Target, a cupin domain-containing protein: MPVSKPSELPKGGGGRWPASGSGFRSAHWGDMEVGYTTTEPVDCTPGYQGLPGGVCPCPHYGYVFKGRLRAIYPGTDLPDEVAATGDVYFFPAGHSLIYEEPSEVLEINPAAALQQVMAHFESLAGTGRLAVDGG

Starting design, an 85-residue minibinder: GPSSAARAFYEYMKMMSDPESKKVVKEAEKESDDPETFLKKVMEKLKKLADSPKYKKFLDLLKNDPTFRNLLKNTYRLMKAAKAQ

Structure prediction before any mutation:
């Protein structure tokens, strides 16, 4: 059975995701993608434009090694949810994600739902010759 | 096709995945007291790297894409807020 330190996971998206440099690593284990993300503060909201509702369709199940994440739920009356260092979190589909601090997280996400998000981002490549199926 | 905001975000993530560009952003943040000064310093520092098409593309986006500029300004604000903690 596969075992890995988060930092030793393969580069995310099999190296095809443009932001897969040092900041995202992942593996597809069973029906899940196990992902490790390090990032500087960033509001990811603009990145979801073009997806239904302008939000992330992938539910996130994670743990915060360090940092601070905020999930917001545009178009709803749901309150913001904040996960900080040492928290486990579940951010349902329909969120937009803001990294409020430099952050290091582990997520275990449904692979099919995450691939919808990845395909969206790959369709933005413009010059990439990546195998993008239907955007 | 993809929306202009999502494309700007995609290019922003490419910029922040590049070690040299990330260093530029972090240095410019330390040297700046406001978002407009931050943008000017990012542009100045990237011009020193403009021998490659990658950095020329980032410079073009900074010059011509308001959403790309706003992403960087918001990142600056988040970085300052995080340090004030």
């Amino acid at each position: 059975m596969p075992v890995s330190k988060p930092s030793e996971l393969p580069k995310g998206g099999g190296g095809r995701w443009p932001a897969s440099g040092s900041g995202f690593r992942s593996a597809h284990w069973g029906d899940m993608e196990v992902g490790y993300t390090t990032t500087e503060p960033v509001d990811c909201t603009p990145g979801y434009q073009g997806l239904p509702g302008g939000v992330c369709p992938c539910p996130h199940y994670g743990y915060v090694f360090k940092g601070r994440l905020r999930a917001i739920y545009p178009g709803t009356d749901l309150p913001d949810e904040v996960a900080a260092t040492g928290d486990v979190y579940f951010f349902p589909a329909g969120h937009s994600l803001i990294y409020e601090e430099p952050s290091e997280v582990l997520e275990i996400n449904p692979a099919a739902a995450l691939q919808q998000v990845m395909a969206h981002f790959e369709s933005l490549a413009g010059t990439g010759r990546l195998a993008v199926d239907g955007g | 096709g993809p929306s202009s905001a999502a494309r700007a975000f995609y290019e922003y993530m490419k910029m922040m995945s590049d070690p040299e560009s990330k260093k530029v952003v972090k240095e410019a943040e330390k040297e700046s007291d406001d978002p407009e000064t931050f943008l000017k310093k990012v542009m100045e520092k990237l011009k020193k790297l403009a021998d490659s098409p990658k950095y020329k593309k980032f410079l073009d986006l900074l010059k011509n894409d308001p959403t790309f500029r706003n992403l960087l300004k918001n990142t600056y604000r988040l970085m300052k807020a995080a340090k004030a903690q």

The site centered on the target's helical residues C44, P46, G47, F121, L124 and A125, a largely nonpolar patch bordered by loops carrying P18, A19, E40 to V42, Q49 and E101. Binder helix 1 lay across the patch, helix 5 met target P41, V42, P46 and E101, and helix 2 reached target E40. All structures and outcomes here were computed, and none was measured in a lab.

## Candidate 1: positions 6 and 85

Swapping A to Q at position 6 and Q to I at position 85 produced a large predicted loss. Binder A6, in helix 1, had sat against target G47, Q49 and L124, with a backbone hydrogen bond to P46, while the binder's terminal Q85 only grazed target E101. The candidate could not be placed reliably. Glutamine may have been too long for the alanine's niche, though neither swap was isolated.

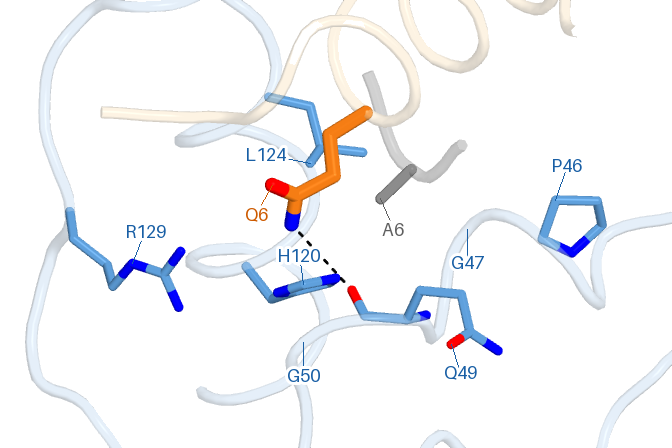
A to Q at binder position 6, with the old side chain gray, the new one orange and target residues, including P46, G47, Q49 and L124, blue. Only one of the repeated predictions is pictured each time, with dashes for its possible hydrogen bonds; only those that persist from model to model count as bonds in the text.

## Candidate 2: position 6

A to I at position 6, on its own, was strongly disfavored by the calculation. No dependable binding arrangement emerged. Where two backbones lie close enough to hydrogen-bond, space is limited, and branched isoleucine probably could not fit where a methyl group had.

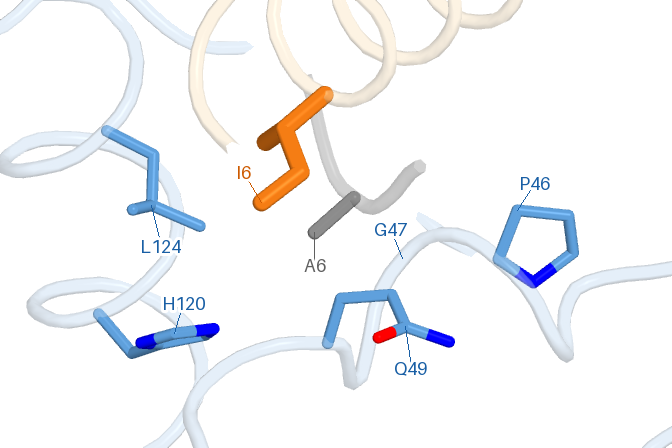
A to I at binder position 6, with target P46, G47, Q49 and L124.

## Candidate 3: positions 6 and 26

With A to I at position 6 and K to H at position 26, the candidate greatly underperformed the starting design in silico. Binder K26, in helix 2, had formed a salt bridge with target E40, which a shorter, mostly neutral histidine would struggle to keep. Placement was again uncertain, but the isoleucine alone had been enough for that.

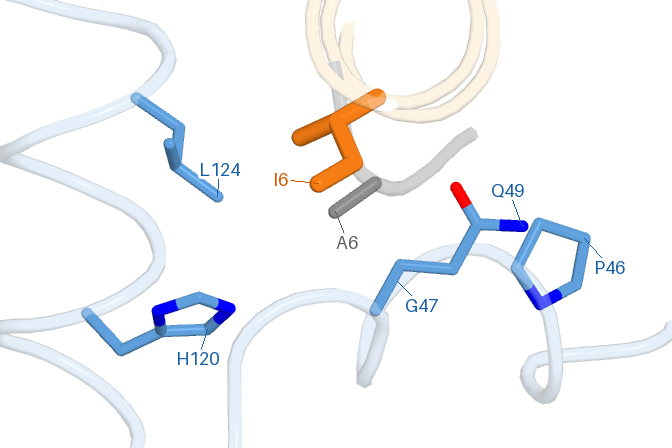
A to I at binder position 6, shown with target P46, Q49, H120 and L124.

## Candidate 4: positions 3 and 55

S to E at position 3 and Y to T at position 55 brought a predicted gain. The binder's loop residue 3 went from brushing target Q49 to brushing L124, and residue 55, in helix 4, had no lasting target contact in either form. Binder K26 gained packing against target E40, while binder A5 lost its backbone hydrogen bond to target Q49. These shifts did not clearly explain the gain. Both swaps were carried forward in the current lead.

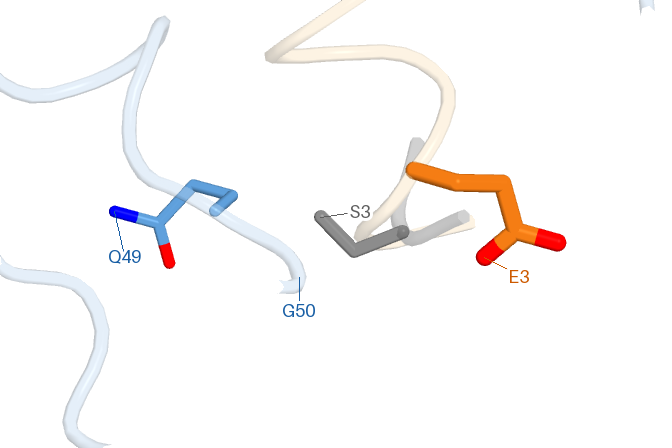
S to E at binder position 3, with target Q49 and G50.

## Candidate 5: positions 10 and 79

Predicted binding was reduced by Y to L at position 10 together with M to R at position 79. In helix 1, leucine kept the tyrosine's contact with target A125 and added L124. In helix 5, arginine still lay against target E40 and P41 and added a salt bridge to E40. However, the binder shifted, and its M16, K22 and K26 lost their packing on that glutamate, which may have outweighed the new bridge.

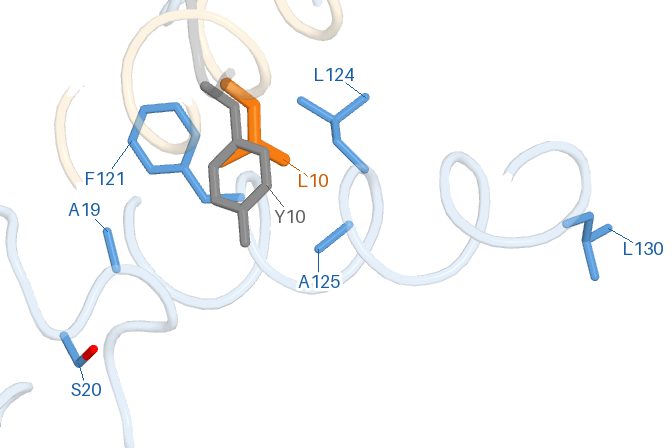
Y to L at binder position 10, with target A19, F121, L124 and A125.

## Candidate 6: position 14

The calculation favored K to M at position 14. The lysine, in helix 1, had made no persistent target contact, whereas methionine rested on target A19, plausibly a better match for an uncharged side chain. Binder A5 and A6 also gained backbone hydrogen bonds to target Q49, and binder Y10 reached target L124. The swap joined the current lead.

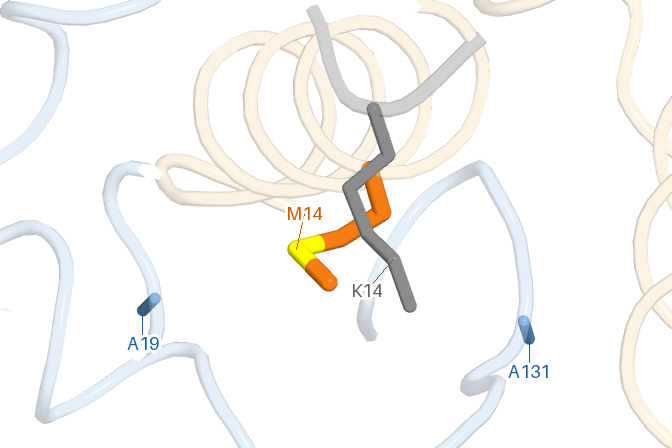
K to M at binder position 14, with target A19 and A131.

## Candidate 7: position 66

P to K at position 66 gave a predicted loss. Neither residue, in helix 5, engaged the target steadily, yet binder A5, M14 and L78 lost contact with target P46, A19 and D43, respectively. Proline restricts the backbone, so its removal may have acted indirectly through the binder's shape.

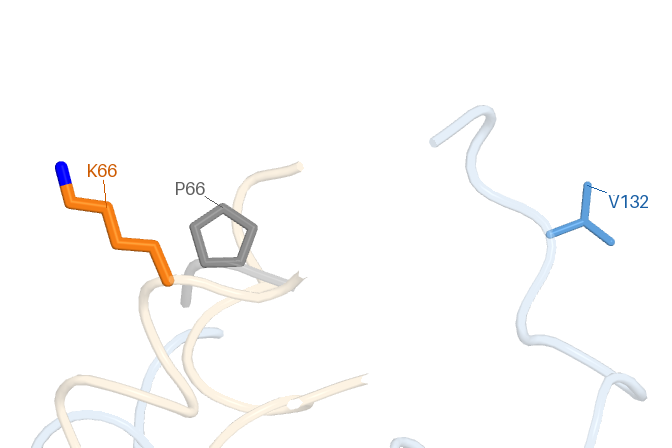
P to K at binder position 66, with target V132.

## Candidate 8: position 11

After a swap of E to Y at position 11, predicted binding was essentially unchanged. The glutamate in helix 1 had no regular target partner, while tyrosine hydrogen-bonded to the backbone of target G128. Binder Y10 picked up target P18, but binder M14 left target A19, so the effects may have canceled. The swap was not kept.

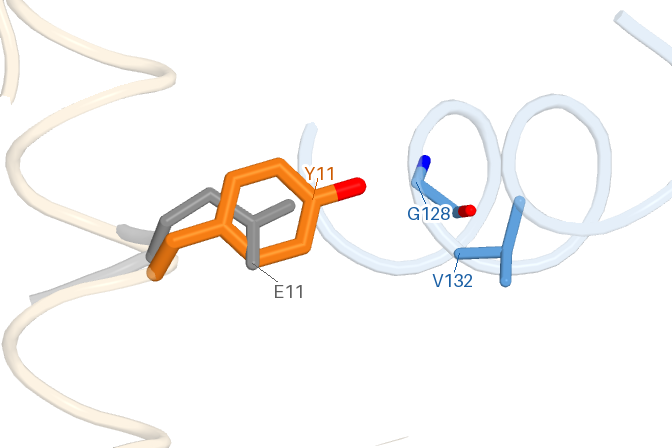
E to Y at binder position 11, with target G128 and V132.

## Candidate 9: positions 6 and 10

A to L at position 6 with Y to V at position 10 sharply reduced predicted binding. Binder A6 had been hydrogen-bonded through its backbone to target P46 and Q49, and binder Y10 had covered target L124 and A125. The new complex was too uncertain to interpret. Crowding at position 6 would fit the glutamine and isoleucine results, although the smaller valine may have contributed.

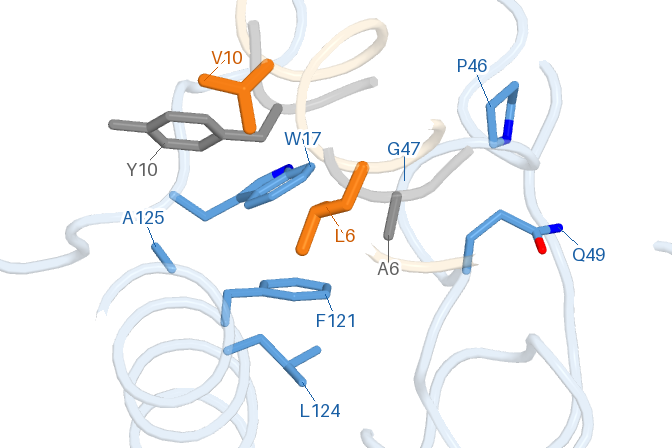
A to L at binder position 6 and Y to V at position 10, with target W17, P46, Q49, L124 and A125.

## Candidate 10: position 82

A large predicted loss followed A to L at position 82. The alanine, in helix 5, had touched target E101, and with leucine the binder had no trustworthy placement. A bulky hydrophobic group probably fitted poorly against this acidic loop.

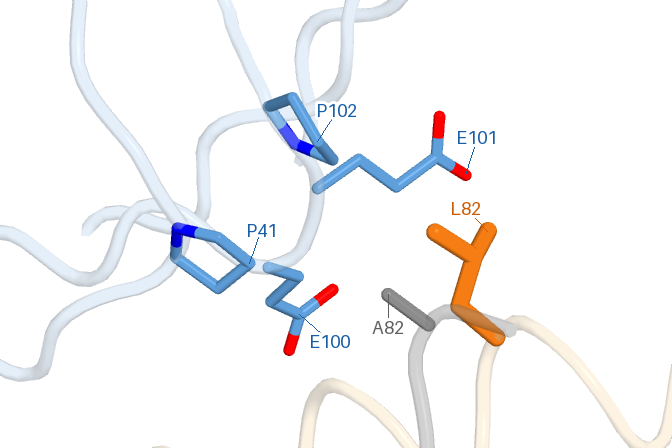
A to L at binder position 82, with target P41, E100, E101 and P102.

## Candidate 11: position 22

K to T at position 22 underperformed the current lead in silico by a wide margin. The lysine, in helix 2, had only skimmed target E40, whereas threonine packed against it. Binder T75 gained a hydrogen bond to the backbone of target P41, but binder A5 lost its hold on target P46 and Q49. Removing a positive charge near the glutamate and loosening the start of helix 1 were both plausible causes.

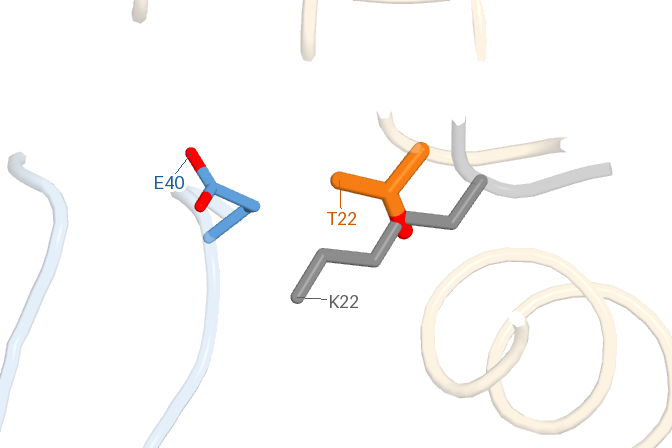
K to T at binder position 22, with target E40.

## Candidate 12: positions 11 and 79

The pairing of E to L at position 11 and M to L at position 79 was disfavored by the calculation. Binder L11 found target L130, but binder L79 kept only target P41, where methionine had also reached E40. Binder A5 again came away from target P46 and Q49. Methionine's flexible reach may have mattered, though the swaps were not tested apart.

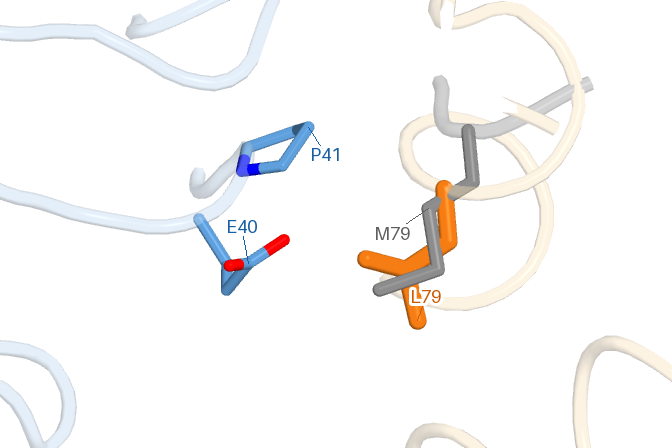
M to L at binder position 79, with target E40 and P41.

## Candidate 13: positions 21, 67 and 71

Together, S to A at position 21, T to F at position 67 and L to I at position 71 improved predicted binding. Binder residues 21 (helix 2) and 67 (helix 5) had no sustained target contact before or after, and isoleucine kept the leucine's packing on target P46. Binder E3, F9 and Y10 gained packing on target L124, V42 and P18, respectively, while binder A5 and M14 lost theirs on target Q49 and A19. Helix 1 may have settled more favorably, but no single swap could be credited. All three entered the current lead.

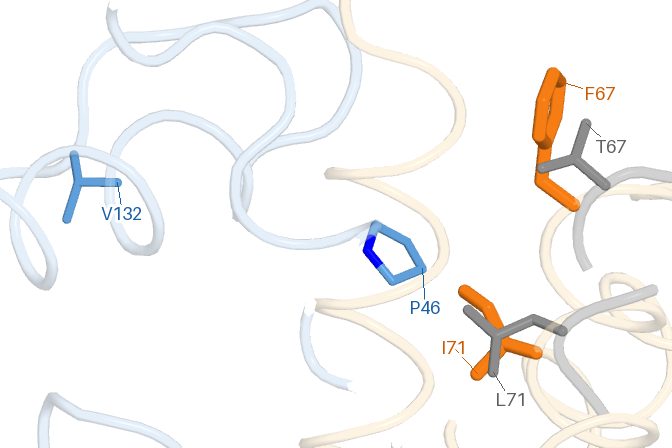
L to I at binder position 71 and T to F at position 67, with target P46 and V132.

## Candidate 14: positions 3, 11 and 71

E to I at position 3, E to V at position 11 and I to T at position 71 added up to a predicted loss. Binder residue 3 let go of target G50 and L124, the valine scarcely reached target L130, and the threonine no longer met target P46, perhaps being too small and polar for the proline ring. The binder moved, gaining contacts with target A19, T127 and V132 but losing the backbone hydrogen bond between its A6 and target P46.

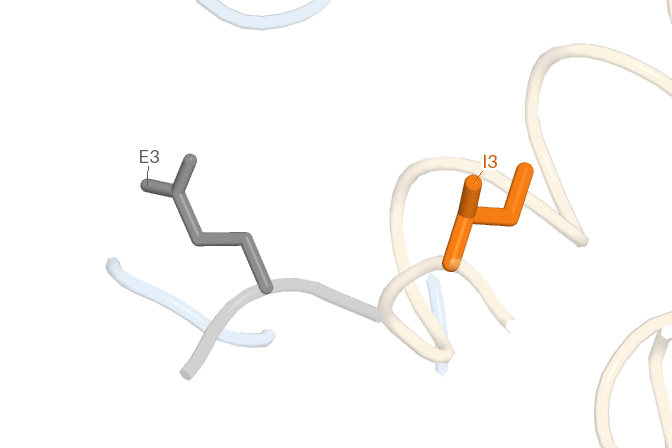
E to I at binder position 3, with the old binder overlaid on the new pose and no target residue near enough to draw.

## Candidate 15: position 7

R to K at position 7 was about neutral in silico and was not adopted. Both side chains packed on target L124 from helix 1, suggesting that either long aliphatic stem would serve. Binder K22 lost its salt bridge with target E40 at no evident cost.

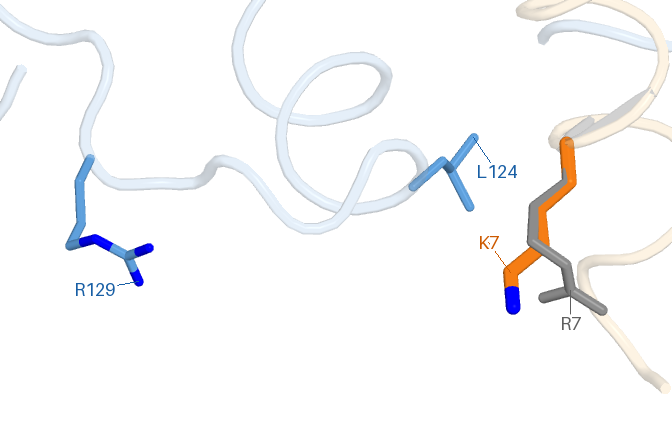
R to K at binder position 7, with target L124 and R129.

## Candidate 16: positions 7 and 24

Combining R to K at position 7 with V to I at position 24 left predicted binding about unchanged. Lysine again preserved the contact with target L124, and binder residue 24, in helix 2, had no stable target contact either way. Neither conservative swap was kept.

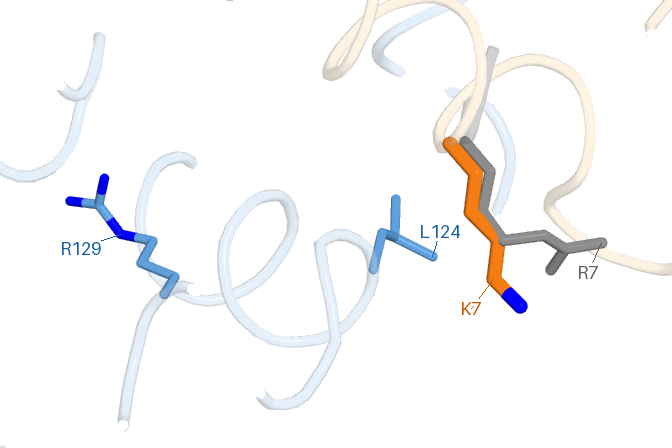
R to K at binder position 7, shown beside target L124 and R129.

## The final design

Candidate 13 was the best overall, a large predicted gain over the start with a confidently modeled interface. It carried the new binder residues E3, M14, A21, T55, F67 and I71.

Final sequence: GPESAARAFYEYMMMMSDPEAKKVVKEAEKESDDPETFLKKVMEKLKKLADSPKTKKFLDLLKNDPFFRNILKNTYRLMKAAKAQ

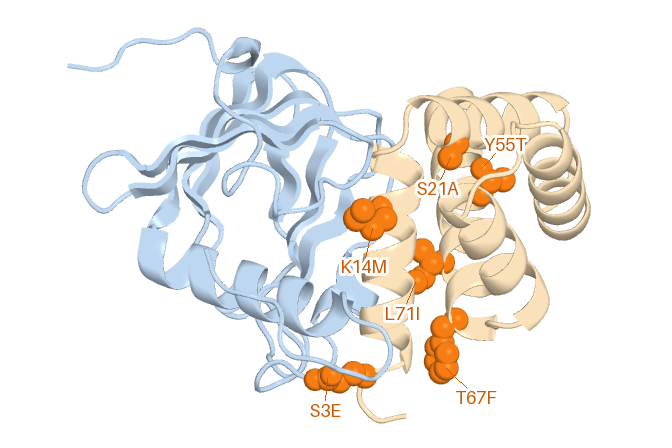
The whole final complex, with the target pale blue, the binder pale orange and side chains that differ from the start as orange spheres.

The predictions favored a binder whose helix 1 lay close against the target's nonpolar patch. Alanine at position 6 allowed backbone hydrogen bonds to target P46 and Q49. The binder's aromatic F9 and Y10 together covered target P18, V42, C44, P46, G47, F121 and A125, while binder M13 and M14 supplied flexible nonpolar packing at target P18. Either arginine or lysine suited position 7.

Around that helix, the favored design placed hydrophobic I71, L78 and M79 along the target's E40 to P46 stretch, a small A82 against target E101, and positive K22 and K26 beside target E40, although the K22 salt bridge itself appeared dispensable. The calculations argued most clearly against larger side chains at binder positions 6 and 82 and threonine at 22, and less strongly against lysine in place of proline at 66. They also tended to disfavor new contacts that came at the expense of helix 1's grip on target P46.